The target is a WYL domain-containing protein from Pseudomonadota, possibly just one domain of it: MNYAQEQRLRFIDCMLVYYGRIGRKEVCDFFAVSGPTATRDFRLYSEVAPDNLVMDRASKAWIKSARFKRVYQ

The starting design is a 72-residue minibinder: MTHAELLALVKRLKRIARENGGLTRKERRDALKQLNMKERFLKMMEAQGAADDRAALDLFEVYARATEAKIS

A model of the two together, with the target as the first chain:
């Protein structure tokens, strides 16, 4: 995992802490990366912290799970 | 850099982005979009009593400095 991707995972973690939800748009907007790049970031975050996220199919957003545990301090 | 210092930096950069006649309209719009996102997040951190969250502050400083380099 390179530095830039790690920074994107740190952002996902922070957004879940403070907003309780995050979608691809937020990653794309903050980092100016493509949708597929953001999709890979969420997949990798889910591999690092499989119990942190729940997909809300209606909004296409990831929601902070009841088992959420912050990955990056 | 503290939360107060980073927020002050972001507010200063917003003023630079608005007032620097050397920026194109797109450059100004993009910079203000990024800076408004950061300001909103920093205010949310304070509202939740988390102004000392080092991981969040370190992340946002990196990208605030990146914007500074583009508009200064």
């Amino acid at each position: 995992m390179n530095y830039a991707q790690e920074q994107r995972l740190r952002f996902i973690d922070c957004m879940l802490v403070y907003y309780g939800r995050i979608g691809r748009k937020e990653v794309c907007d903050f980092f100016a990366v493509s949708g597929p790049t953001a999709t890979r970031d969420f997949r990798l975050y889910s591999e690092v912290a499989p119990d942190n996220l729940v997909m809300d199919r209606a909004s296409k957003a990831w929601i902070k799970s009841a088992r959420f545990k912050r990955v990056y301090q | 850099m503290t939360h107060a210092e980073l927020l002050a930096l972001v507010k200063r950069l917003k003023r630079i982005a608005r007032e620097n006649g050397g920026l194109t309209r797109k450059e100004r719009r993009d910079a203000l979009k990024q800076l408004n996102m950061k300001e909103r997040f920093l205010k949310m951190m304070e509202a939740q009593g988390a102004a000392d969250d080092r991981a969040a502050l370190d992340l946002f400083e990196v990208y605030a400095r990146a914007t500074e380099a583009k508009i200064s």

The site is mostly helical and rich in aromatic residues. Binder helix 2 runs from target D29 and F30 to a patch formed by target C14, M15, Y18 and Y19. The following loop meets target Y18 and R70, and helix 3 lies against target Q7, F11, F30 and F31. All structures and binding effects described here are computed, not observed. Each mutant is compared with the parent sequence, the best design up to that point.

## Mutant 1: D53E+Y63K

If you make D53E+Y63K, predicted binding drops steeply. In the parent, binder D53 hydrogen-bonds to target Y18 and forms a salt bridge with R70, while binder Y63 rests on target Q7, F30 and F31. The mutant cannot be placed reliably on the target, so there are no new contacts to read, and either substitution could be responsible.

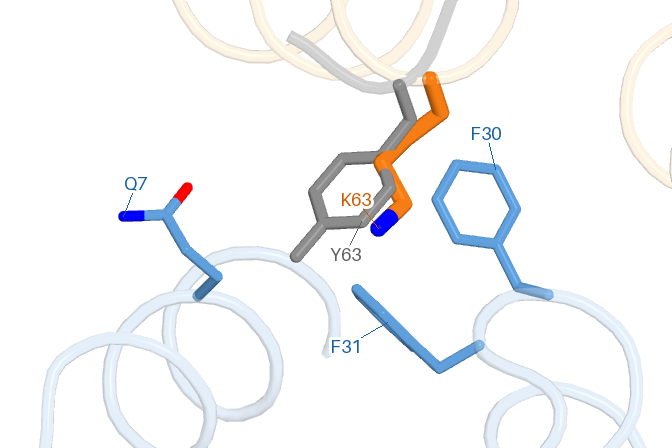
Y63K beside target Q7, F30 and F31, with the old side chain gray, the new one orange and target residues blue. Here and below, any dashes link polar atoms that lie close in one sampled model; a bond that most other predictions lack is treated as absent in the text.

## Mutant 2: M44L+V62F

Introducing M44L+V62F lowers the predicted affinity. Binder L44 touches target Y18 and Y19 as methionine does, and F62 leans on target Y3, which valine only grazes. Elsewhere, binder Q34 loses its hydrogen bond to the target D29 backbone. The extra packing apparently does not cover the pair's costs.

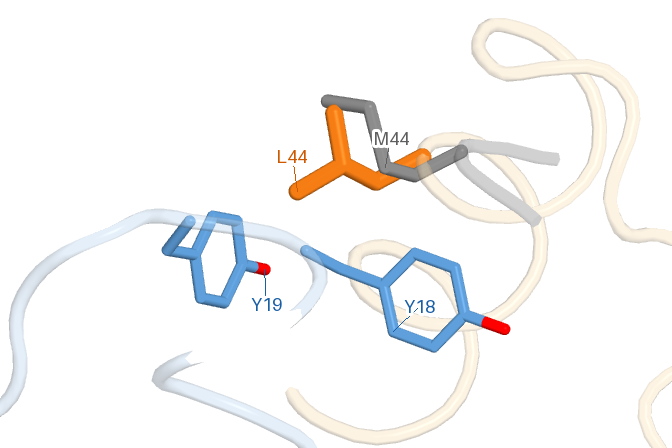
M44L with target Y18 and Y19.

## Mutant 3: M37I

For this binder, M37I is predicted to help binding. Both side chains sit against target D29 and F30, so the contacts alone do not explain the gain. The stiffer, β-branched isoleucine may fit that surface with less freedom to lose. M37I enters the parent sequence.

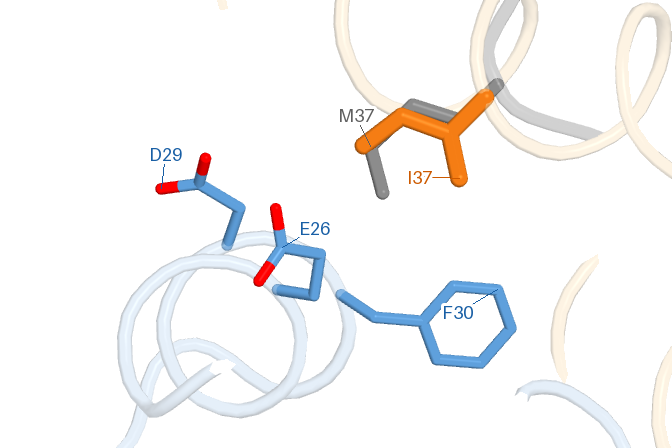
M37I with target E26, D29 and F30.

## Mutant 4: K33L+A56I

In silico, K33L+A56I should lower affinity sharply. Leucine cannot replace the salt bridge from binder K33 to target D29 and finds no lasting contact. On helix 3, I56 presses on target C14, which alanine hardly reaches, while binder F41 trades target C14 and Y18 for F11 and E26. Both the lost charge pair and crowding of F41 are plausible causes.

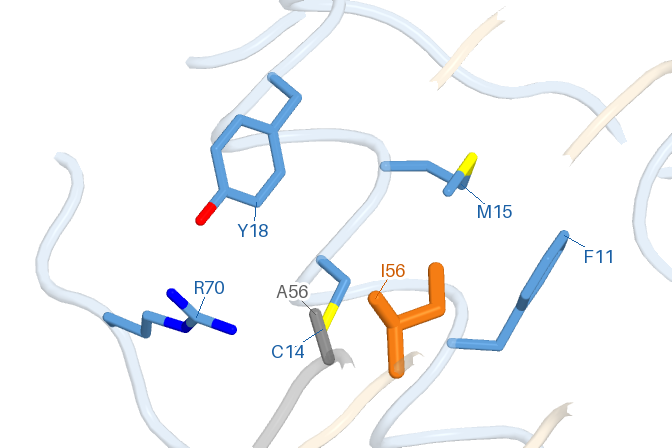
A56I with target F11, C14, M15, Y18 and R70.

## Mutant 5: D53W+A56D

For D53W+A56D, the computed consequence is a large loss of binding. Binder D56 takes over the hydrogen bond to target Y18 and the salt bridge to R70, leaving loop residue W53 only a backbone hydrogen bond with Y18. Meanwhile binder K33 lets go of target D29, and binder Q34 comes off target F30. Moving the carboxylate may keep its partners at the price of reseating helix 2, though the bulky tryptophan could also be responsible.

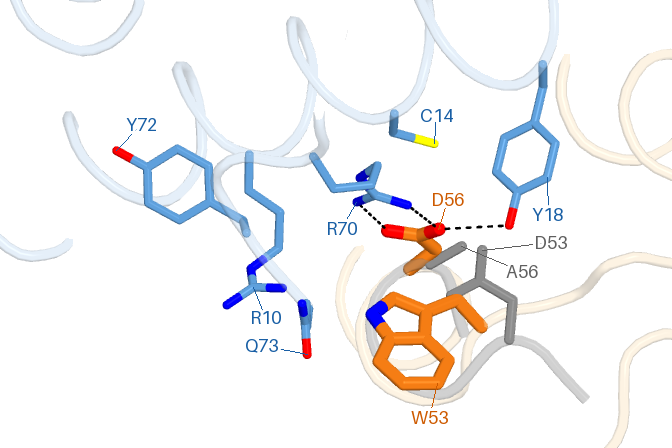
D53W+A56D with target R10, C14, Y18, R70, Y72 and Q73.

## Mutant 6: K38F+Y63R

Swapping in K38F+Y63R is expected to leave a weaker binder. Binder F38 meets target F30, just as lysine does. Binder R63 keeps target F30 and F31 but gives up Q7. The binder also loses the Q34 hydrogen bond to target D29 and the F60 contact with target F11, so the added ring brings no new partner while old contacts slip.

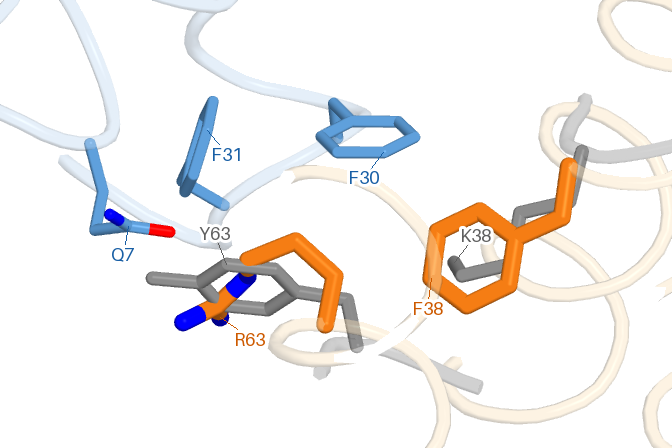
K38F+Y63R with target Q7, F30 and F31.

## Mutant 7: F41D

Make F41D, and modelled binding falls a long way. Binder F41, on helix 2, nestles among target C14, M15, Y18 and Y19, whereas the aspartate mutant yields no trustworthy arrangement of the complex. A short carboxylate would presumably leave this greasy patch unfilled and be costly to strip of water.

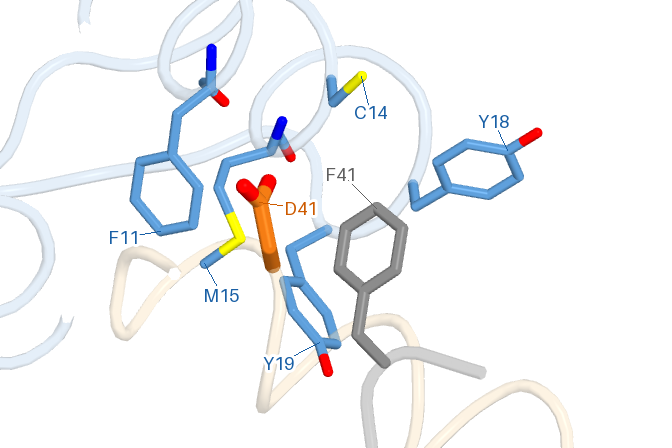
F41D laid onto the parent's pose, with target F11, C14, M15, Y18 and Y19.

## Mutant 8: Q34H+M44A

Introducing Q34H+M44A greatly reduces predicted affinity. Binder H34 keeps the hydrogen bond to the target D29 backbone but no longer lies against F30, and binder A44 reaches target Y19 but not Y18. Binder I37 also loses target D29. Thinner packing along helix 2 seems to outweigh a new backbone hydrogen bond between binder R40 and target Y19.

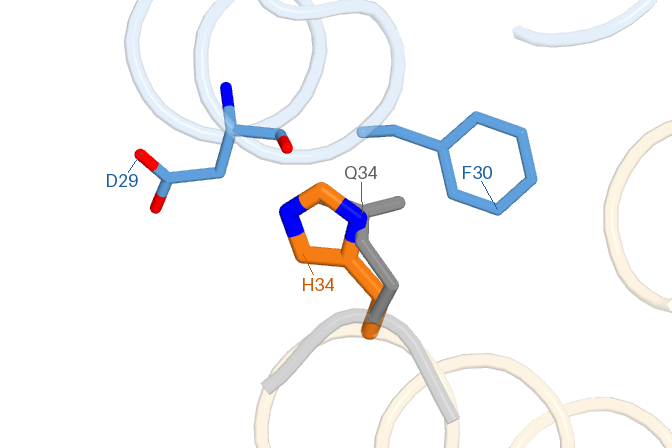
Q34H with target D29 and F30.

## Mutant 9: F41Y

F41Y is predicted to hinder binding. The ring keeps target M15 but leaves C14, Y18 and Y19 for F11 and F30, and binder K33 loses its salt bridge to target D29. The likely reading is that the original niche accommodates a hydroxyl poorly, and the ring's relocation disturbs the rest of helix 2.

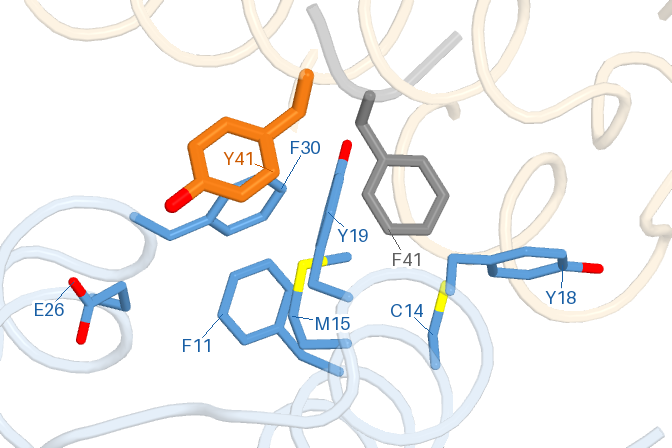
F41Y with target F11, C14, M15, Y18, Y19, E26 and F30.

## Mutant 10: L59F+Y63H

By computation, L59F+Y63H should raise affinity. On helix 3, F59 retains leucine's contacts with target Q7, R10 and F11 and extends to F30 and F31. Binder H63 gives up target F31, stays against Q7 and F30, and adds a hydrogen bond to Q7. Broader aromatic packing and that polar contact may together outweigh losing the Q34 hydrogen bond to target D29 and the F60 contact with target F11. Both substitutions join M37I in the parent sequence.

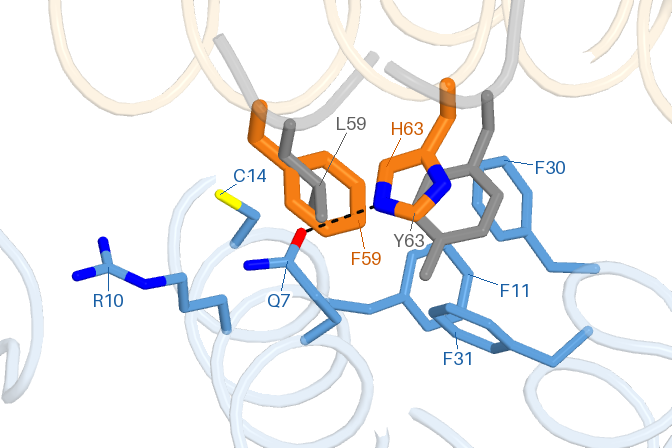
L59F+Y63H with target Q7, R10, F11, C14, F30 and F31.

## Mutant 11: K38A+M44Q

With K38A+M44Q, the predicted effect on complex formation is a gain. Locally there is little to account for it: binder A38 largely withdraws from target F30, and Q44 touches target Y19 as methionine does in this parent. However, binder I37 now reaches target F11, and binder R40 and F41 form backbone hydrogen bonds with target Y19, suggesting that helix 2 seats better. Both substitutions are carried forward.

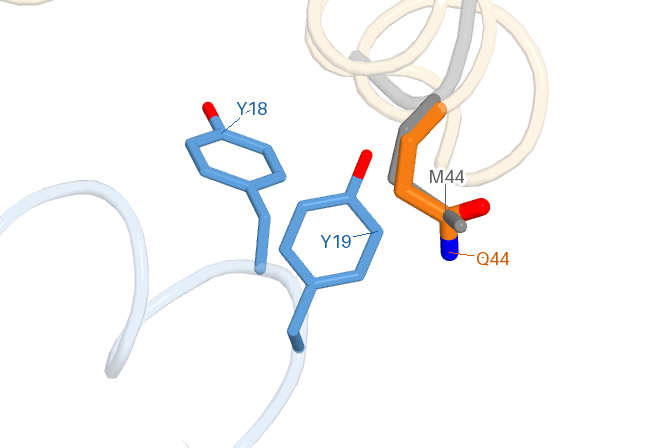
M44Q with target Y18 and Y19.

## Mutant 12: F41L

Swapping in F41L is expected to give about as good a binder. Leucine covers target C14, M15 and Y18, and packing against Y19 replaces the backbone hydrogen bond, although binder F60 loses target F11. The patch appears to need nonpolar bulk more than aromaticity. The parent sequence keeps F41.

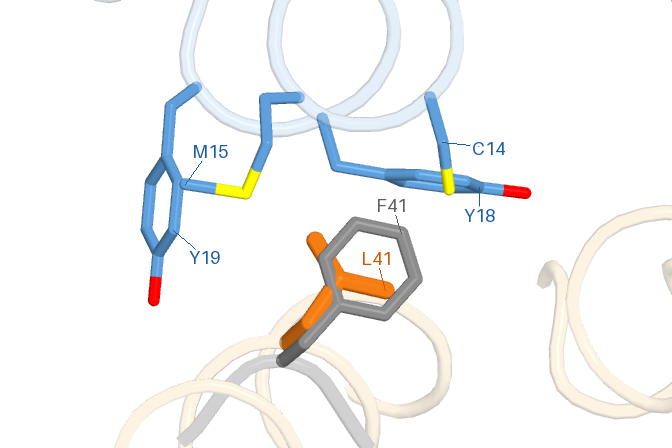
F41L with target C14, M15, Y18 and Y19.

## Mutant 13: Q34T

If you make Q34T, predicted binding stays roughly where it is. In this parent, binder Q34 lies against target F30 and hydrogen-bonds to its backbone. Threonine does both, which probably explains why the shorter polar side chain suffices. The parent sequence is unchanged.

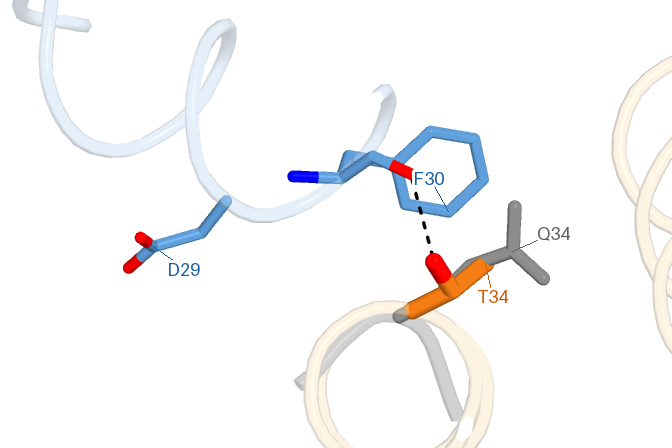
Q34T with target D29 and F30.

## Mutant 14: I37Y+Q44V

Introducing I37Y+Q44V lowers the computed affinity. Binder Y37 keeps target D29 and F30 but exchanges F11 for the acidic E26, while binder V44 adds target Y18 to Y19. The backbone hydrogen bonds from binder R40 and F41 to target Y19 disappear, as does the F60 contact with target F11. The pair seems to undo the seating gained in mutant 11.

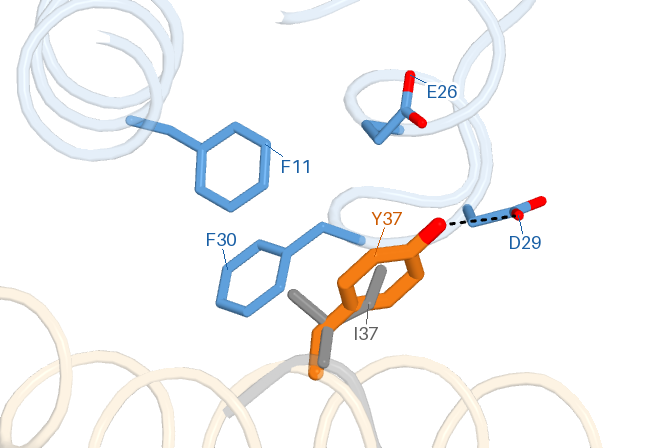
I37Y with target F11, E26, D29 and F30.

## Mutant 15: F41L+F60L

For this binder, F41L+F60L is predicted to be about neutral. Binder L41 again fills the patch at target C14, M15, Y18 and Y19. On helix 3, L60 holds target F30 but not F11, suggesting that this contact with F11 is dispensable. Neither substitution is adopted.

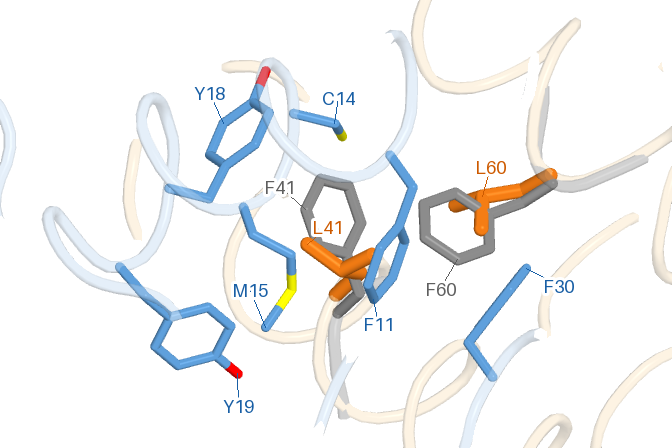
F41L+F60L with target F11, C14, M15, Y18, Y19 and F30.

## Mutant 16: R40H+F59E

In silico, R40H+F59E should weaken binding. Binder H40 rests on target Y19 without the backbone hydrogen bond. Binder E59 keeps only target F11, abandoning Q7, R10, F30 and F31, and binder I37 slips from target F11 to M15. A carboxylate probably suits this aromatic cluster poorly, even with target R10 nearby, but its effect cannot be separated from that of R40H.

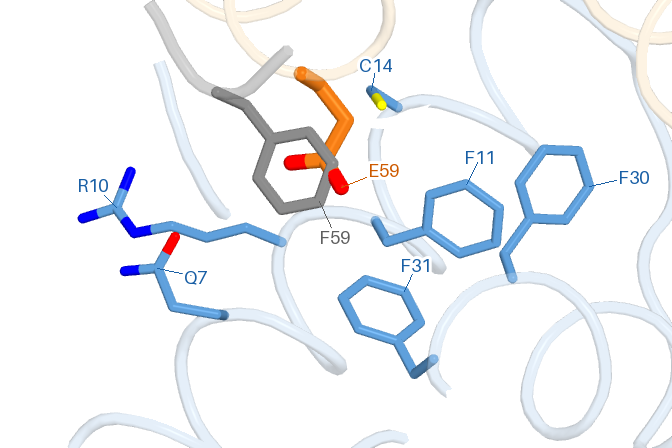
F59E with target Q7, R10, F11, C14, F30 and F31.

## The final design and what the target wants

The best design is mutant 11, which carries M37I+K38A+M44Q+L59F+Y63H and is predicted to bind far better than the start, with a confidently modelled interface: MTHAELLALVKRLKRIARENGGLTRKERRDALKQLNIAERFLKQMEAQGAADDRAALDFFEVHARATEAKIS

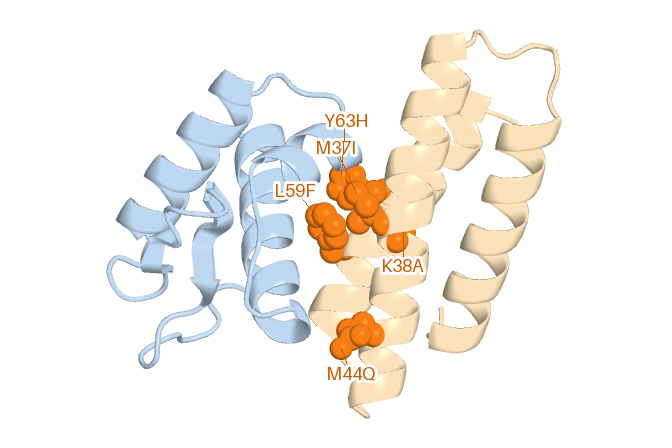
The whole final complex, with the target pale blue, the binder pale orange and the side chains that differ from the start as orange spheres.

The predictions favor nonpolar cover for two neighboring surfaces. Against target C14, M15 and Y18, binder position 41 does well with phenylalanine or leucine, worse with tyrosine and far worse with aspartate. Around target F11, F30 and F31, they favor isoleucine at binder position 37, and phenylalanine at 59 together with a histidine at 63 that hydrogen-bonds to target Q7. Alanine at 38 and glutamine at 44 are likewise favored as a pair, accompanied by backbone hydrogen bonds to target Y19.

Around this core, the favored designs keep the salt bridges from binder K33 to target D29 and from binder D53 to target R70, although neither residue is changed alone. Binder M45, Q48 and A50 flank target Y18 and remain untested. Position 34 accepts glutamine or threonine, each packing and hydrogen-bonding at target F30, and position 60 accepts leucine, at least alongside L41. The predictions argue against putting charge into the aromatic patches, thinning the packing at 34 and 44 together, and adding bulk that wins a local contact while pulling helix 2 off its partners.